# Side-chain swaps in a minibinder against a rubrerythrin domain protein

The target is the rubrerythrin diiron-binding domain-containing protein from a Thermoplasmatota archaeon.

Target sequence: MRNDVEEISFKELLGYSIEGEEVAHEAYMEISEKLSGLASDRFQNLAKDELDHKQKLLKLHEHEFGDKEYIIPKGEGFPPHEGDFIKIDTDKLNSLISTLESAIEAEKDAYELYYRLAEKIGKHSALFNYIALMEKGHQVSLEEEKEMYEEILKEKAKREDITIDELGFSRYE

Starting binder sequence: MSIKEIIKRYLARRLVMLLRQQAGNPEPSDDDEEIIEELMKMSLEELFELLRELYRKGGNEEQAERIIEELREYIS

The predicted pose of the binder on its target:
């Protein structure tokens, strides 16, 4: 988010936030559908949370502006959502780690947005702080899951190397 | 660190988050590390059973079984 966010109308900021939640929801649903097991469960839960956030923001929009017809603002001050850039390549563990990395960046971007909104829009700061904390939790959970996969890969690589050394030659020589 | 210990640590962290969600308090807390340390004292099988219980309460025990099968495969 750019330094001049406070000069942008609340309606535009709220619409930007709502669209961001939709983008994240769609990406996480697509990822979960291409996965199974642990990772699929992770992205299903994230997608549910993003939909819940969108619904809360739409209710706020309806309360403040009389309808749920939010604006998708464009131009300076409204960069493309990081959720638009999430890599959806999940067939191998290395590809899953790359997908997790891009999802982590999307969650960081969302955290910063809601943190700044809570500071600038005091009237609704409780909601924005709540969502910001949820996004931070998402970031942490994704980082922990990524770390687990990385550590498993690293440990398996060590065991393979030890086995090769113990035999004194390459396994496929 | 063994793959078993890697998975135990991950499970302990995930269980803390799930417990918080079910209690209606999704926010991370400074107390999380103490709870994680207590969960790490449990066996892997005890952690798997706790995961099953939490998913059962959510009506999704079948998903917990798929997760557990996957984690066992990493260990073997």
């Amino acid at each position: 988010m750019r330094n001049d966010v406070e000069e942008i109308s609340f309606k535009e900021l709220l619409g930007y936030s709502i669209e961001g939640e939709e983008v994240a929801h769609e990406a996480y649903m697509e990822i979960s559908e291409k996965l199974s097991g642990l990772a699929s469960d992770r992205f299903q839960n994230l997608a549910k949370d993003e939909l819940d956030h969108k619904q809360k923001l739409l209710k706020l929009h309806e309360h403040e502006f009389g309808d749920k017809e939010y604006i998708i603002p464009k131009g300076e001050g409204f960069p493309p959502h990081e959720g638009d850039f999430i890599k959806i390549d999940t067939d191998k563990l290395n590809s899953l780690i790359s997908t997790l990395e891009s999802a982590i960046e999307a969650e960081k971007d969302a955290y910063e947005l809601y943190y700044r909104l809570a500071e600038k829009i005091g009237k609704h700061s409780a909601l924005f702080n709540y969502i910001a904390l949820m996004e931070k939790g998402h970031q942490v959970s994704l980082e922990e899951e990524k770390e687990m996969y990385e550590e498993i890969l690293k440990e398996k690589a060590k065991r393979e190397d030890i086995t090769i050394d113990e035999l004194g030659f390459s396994r496929y020589e | 660190m063994s793959i078993k210990e890697i998975i135990k640590r991950y499970l302990a962290r995930r269980l803390v988050m799930l417990l918080r969600q079910q209690a209606g308090n999704p926010e991370p807390s400074d107390d999380d590390e103490e709870i994680i340390e207590e969960l790490m004292k449990m066996s892997l099988e005890e952690l798997f059973e706790l995961l099953r219980e939490l998913y059962r309460k959510g009506g999704n025990e079948e998903q917990a079984e798929r997760i557990i099968e996957e984690l066992r495969e990493y260990i073997s």

None of these binders has been made or tested, so all structures and binding effects are predictions.

## Trial 1: Y10F

Y10F, in the binder's first helix, leaves predicted binding about the same. Like tyrosine, phenylalanine lies against target Leu38, Glu144, Glu145 and Met148, but it cannot hydrogen-bond to Glu145. Binder Arg14 also loses its salt bridge to that glutamate. The ring therefore seems to matter more than the hydroxyl. The starting design remains the reference, the best design so far, on which each swap is made.

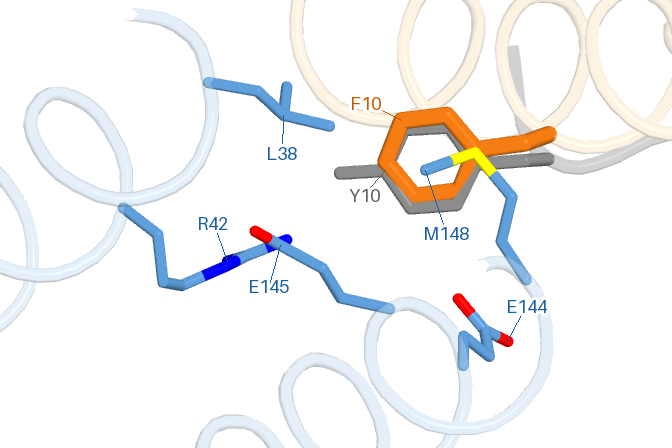
Y10F, with the old side chain in gray, the new one in orange, and target residues including Leu38, Glu145 and Met148 in blue. Each close-up shows one of several predicted models, with close polar atoms joined by dashes; the text counts only contacts that most of the models share.

## Trial 2: Q63M

Q63M, in the fourth helix, brings a predicted gain. Glutamine touches target Asp41, while methionine keeps that contact and also reaches Gly37. A flexible nonpolar chain can settle over the backbone a glycine leaves exposed, though this may not be the cause of the gain. Met63 joins the reference.

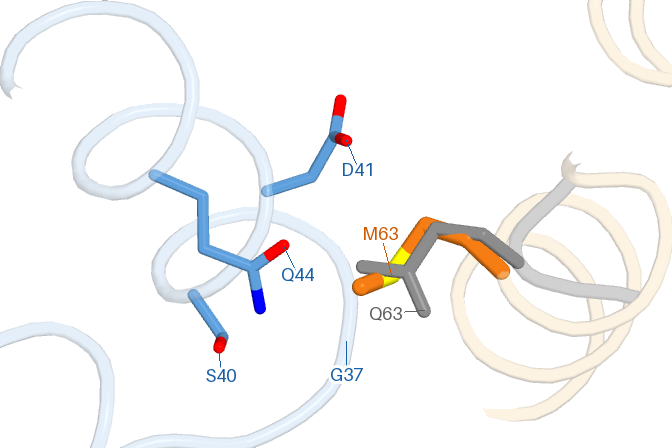
Q63M beside target Gly37, Ser40, Asp41 and Gln44.

## Trial 3: I6V

With I6V in the first helix, the design is predicted to bind more weakly. Isoleucine spans target Met148, Glu151 and Ile152; valine, a carbon shorter, misses Ile152. Nearby, binder Ile3 slips away from target Lys156 and Arg159. New contacts form elsewhere, but the smaller side chain appears to seat this end of the helix less well. Ile6 stays.

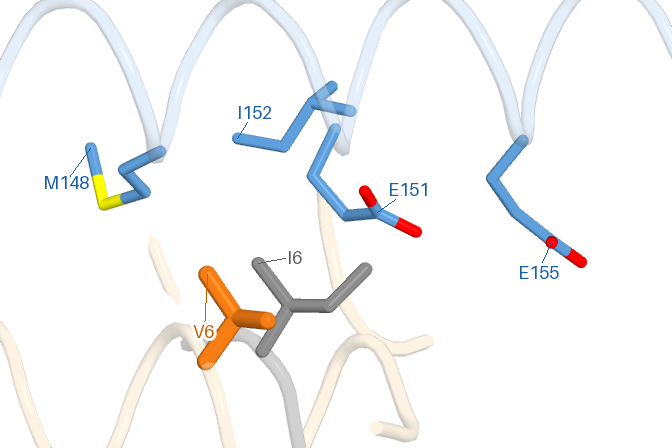
I6V with target Met148, Glu151, Ile152 and Glu155.

## Trial 4: I6K

The I6K swap is expected to reduce affinity. Lysine retains only target Glu151, giving up Met148 and Ile152, and forms no salt bridge despite the surrounding glutamates. Binder Arg9 gains one with target Glu144, which apparently cannot make up for the lost hydrophobic packing. The reference keeps isoleucine.

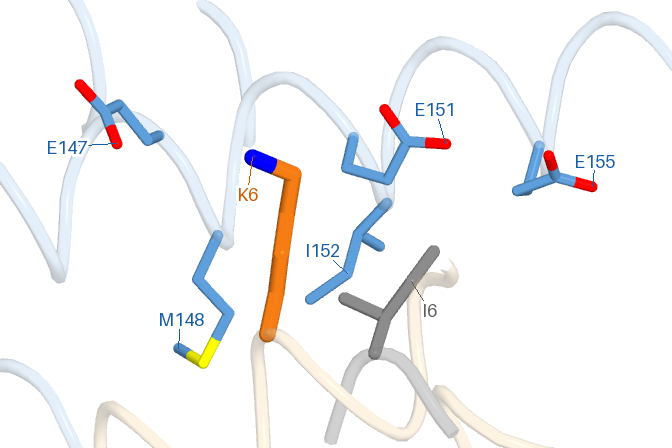
I6K among target Glu147, Met148, Glu151, Ile152 and Glu155.

## Trial 5: I67T

I67T, in the fourth helix, produces a large predicted loss. Isoleucine covers target Gly37, Leu38 and Asp41. Threonine touches only Leu38, adding a hydrogen bond to its backbone, and binder Tyr55 stops packing against target Asp41. An interface hydrogen bond replaces bonds to water, so it may be poor compensation for lost nonpolar coverage. Ile67 is retained.

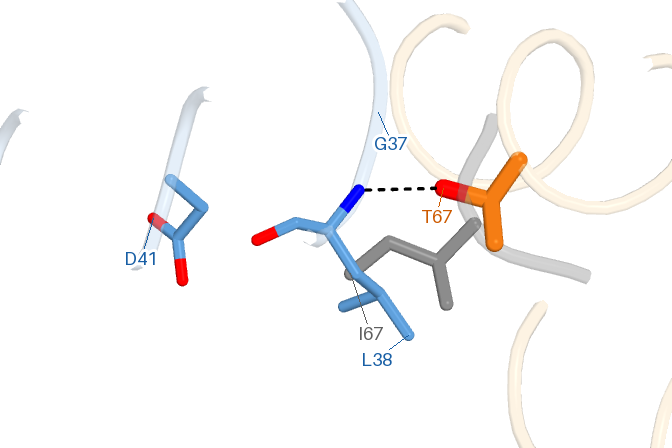
I67T next to target Gly37, Leu38 and Asp41.

## Trial 6: M17E

M17E, in the first helix, is computed to be favorable. Methionine has no lasting partner on the target, whereas glutamate forms a salt bridge with target Arg42 and a hydrogen bond with Ser141. Its negative charge may also ease repulsion between target Arg42 and binder Arg14, which now pack together. Glu17 is carried forward.

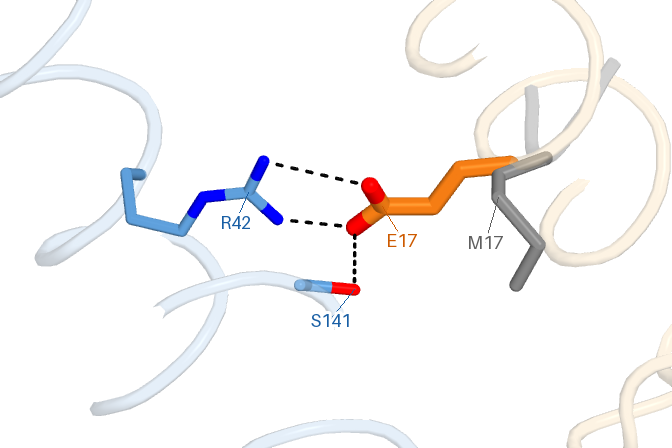
M17E with target Arg42 and Ser141.

## Trial 7: Q21R

After Q21R, a turn farther along the same helix, the binder is predicted to bind more tightly. Glutamine makes no consistent contact, but arginine lies along target Asn45 and forms a salt bridge with Asp49. Its length and positive charge plausibly extend the interface. Binder Glu27, in the following loop, also gains packing with target Tyr130 and Met134 and a hydrogen bond to Tyr130. This design becomes the reference.

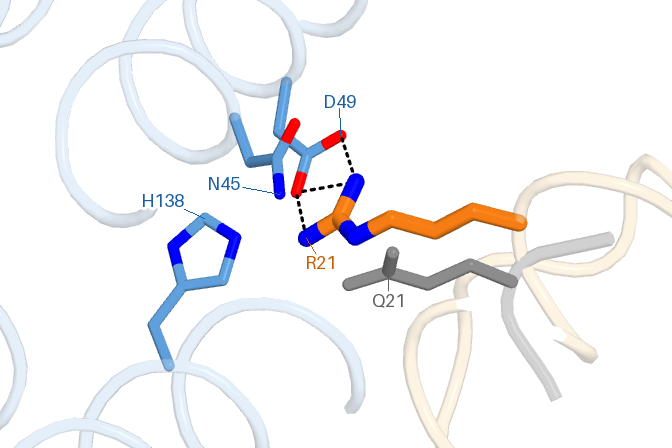
Q21R near target Asn45, Asp49 and His138.

## Trial 8: Y74F

Y74F, in the fourth helix, makes little difference to expected affinity. Either ring rests on target Tyr149 and Ile152, and the hydrogen bond to target Lys156 survives because it comes from the binder's backbone. The hydroxyl looks dispensable. Binder Glu27 loses its hydrogen bond to target Tyr130 at no evident cost. The reference keeps Tyr74.

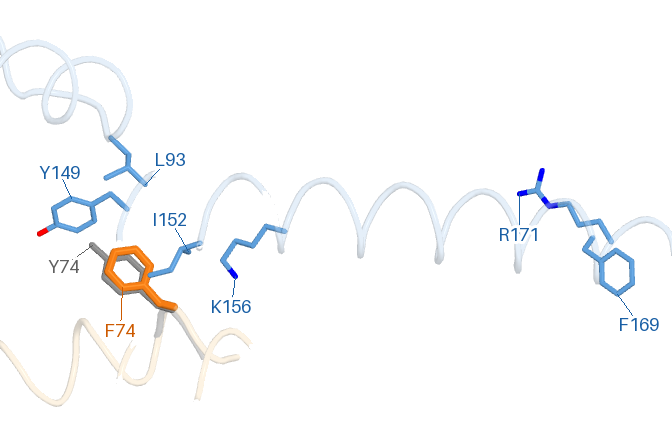
Y74F with target residues including Tyr149, Ile152 and Lys156.

## Trial 9: Y10L

Y10L makes the design far less likely to bind, by the model. In the reference, tyrosine contacts target Leu38, Glu144, Glu145 and Met148 and hydrogen-bonds to Arg42 and Glu145. The leucine variant cannot be placed reliably on the target, so its contacts are unknown. Since phenylalanine is tolerated in trial 1, the likely requirement is a broad, flat ring. Tyr10 stays.

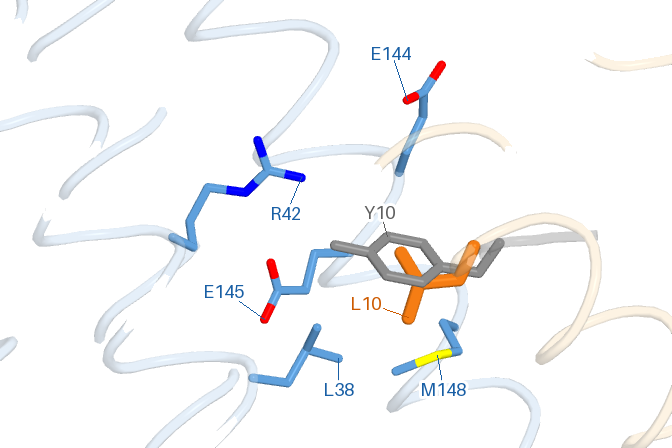
Y10L laid onto the reference's pose, with target Leu38, Arg42, Glu144, Glu145 and Met148.

## Trial 10: E17M

E17M, which restores the original methionine, gives a predicted loss. The salt bridge to target Arg42 and the hydrogen bond to Ser141 disappear, and methionine only grazes those residues. Binder Arg14 shifts toward target Leu38 and Glu145 without making up the difference. This supports the value of Glu17 even with Arg21 present, and the glutamate is kept.

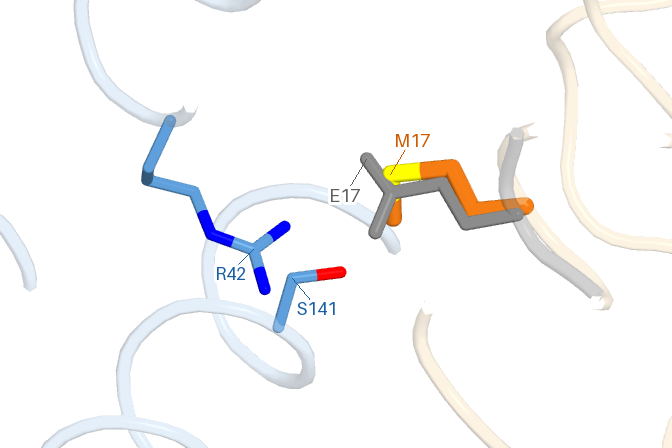
E17M beside target Arg42 and Ser141.

## Trial 11: P28L

P28L, in the loop after the first helix, is computed to be unfavorable. Proline sits against target Leu133 and Gly137; leucine keeps Gly137 but trades Leu133 for Val140. Binder Glu27 loses its hydrogen bond to target Tyr130 and its contact with Met134, and binder Tyr74 loses its backbone bond to target Lys156. Proline's rigidity may hold the loop in a useful shape. Pro28 remains.

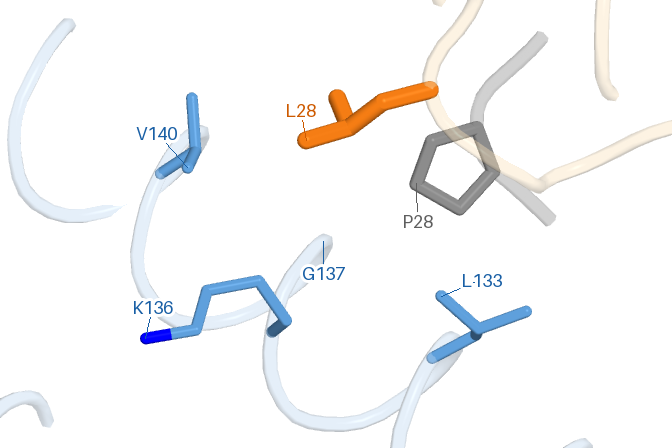
P28L with target Leu133, Lys136, Gly137 and Val140.

## Trial 12: I3Q

I3Q, at the start of the first helix, is expected to reduce affinity sharply. Isoleucine nestles against target Glu155, Lys156 and Arg159, whose charged tips sit on nonpolar stems. Polar glutamine may suit those stems poorly, but the variant has no trustworthy bound structure against which to check this. The swap is dropped.

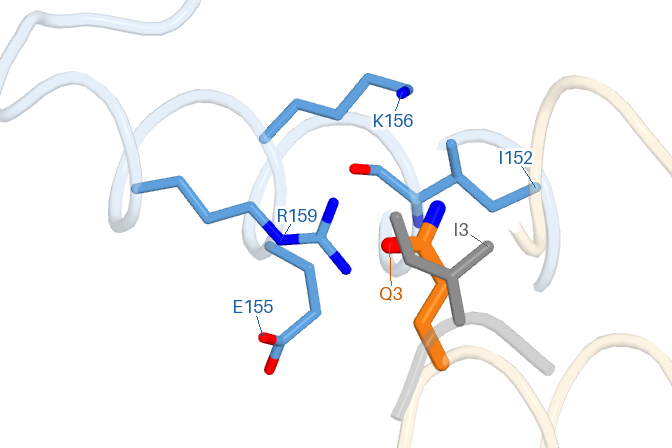
I3Q laid onto the reference's pose, with target Ile152, Glu155, Lys156 and Arg159.

## Trial 13: I6L

The I6L variant is predicted to bind more weakly. In the current reference, isoleucine touches target Met148 and Glu151, while leucine reaches only Glu151. Among other shifts, binder Ile7 parts from target Ile152, and binder Tyr10 from target Glu144. Leucine matches isoleucine in size and valine matches its branching near the backbone, so the position seems to need both features. Ile6 is kept.

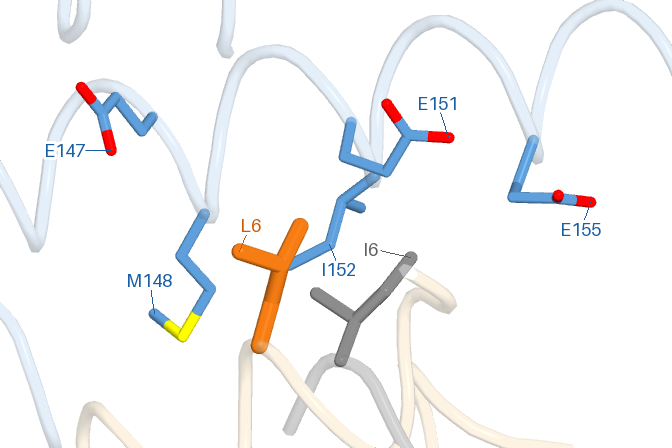
I6L among target Glu147, Met148, Glu151, Ile152 and Glu155.

## Trial 14: M63N

M63N is computed to be roughly neutral. Methionine lies against target Gly37 and Asp41, whereas asparagine merely brushes Asp41. Losing that packing costs little, so the contacts do not explain why methionine improves on glutamine yet ties with asparagine. Met63 stays in the reference.

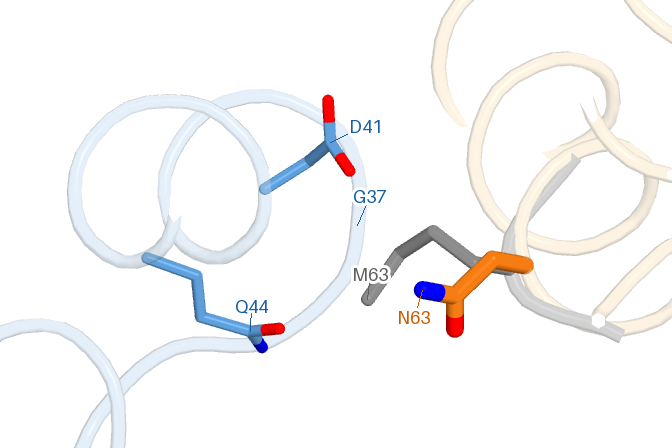
M63N near target Gly37, Asp41 and Gln44.

## Trial 15: R21K

R21K leaves the design less likely to bind, by the model. Lysine preserves the salt bridge to target Asp49 but loses contact with Asn45. Binder Arg13 also loses its salt bridge to target Glu144, and binder Glu27 leaves target Tyr130. Charge alone seems insufficient, and arginine's longer reach and flat tip may supply the extra fit. Arg21 is retained.

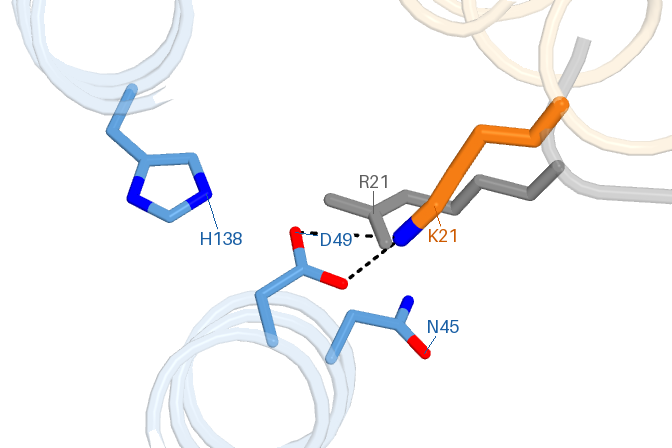
R21K with target Asn45, Asp49 and His138.

## The final design

The best design is the reference from trial 7, carrying M17E, Q21R and Q63M. It shows a large predicted gain over the start, and its interface is modelled with confidence.

Final binder sequence: MSIKEIIKRYLARRLVELLRRQAGNPEPSDDDEEIIEELMKMSLEELFELLRELYRKGGNEEMAERIIEELREYIS

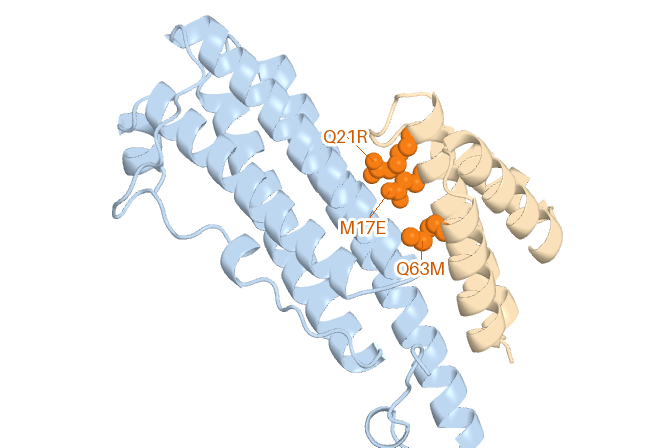
The whole final complex, with the target in pale blue, the binder in pale orange, and the side chains from M17E, Q21R and Q63M as orange spheres.

## What this target wants from a binder

The predictions favor closely fitted nonpolar side chains on the first and fourth helices. Binder Ile3 meets the stems of target Glu155, Lys156 and Arg159, binder Ile6 meets target Met148, and binder Ile67 covers target Gly37, Leu38 and Asp41. Position 10 calls for an aromatic ring against target Leu38 and Met148.

Farther along the first helix, they favor complementary charges: Glu17 for target Arg42 and Ser141, and Arg21 for target Asn45 and Asp49. Proline is preferred to leucine at loop position 28. There is more freedom at binder positions 10 and 74, where tyrosine and phenylalanine fare alike, and at 63, where asparagine matches methionine.

By these predictions, the swaps to avoid put a polar residue at position 3, 6 or 67, remove the ring at 10, or remove the charge at 17. Even close substitutes, such as valine or leucine for Ile6 and lysine for Arg21, are expected to reduce affinity.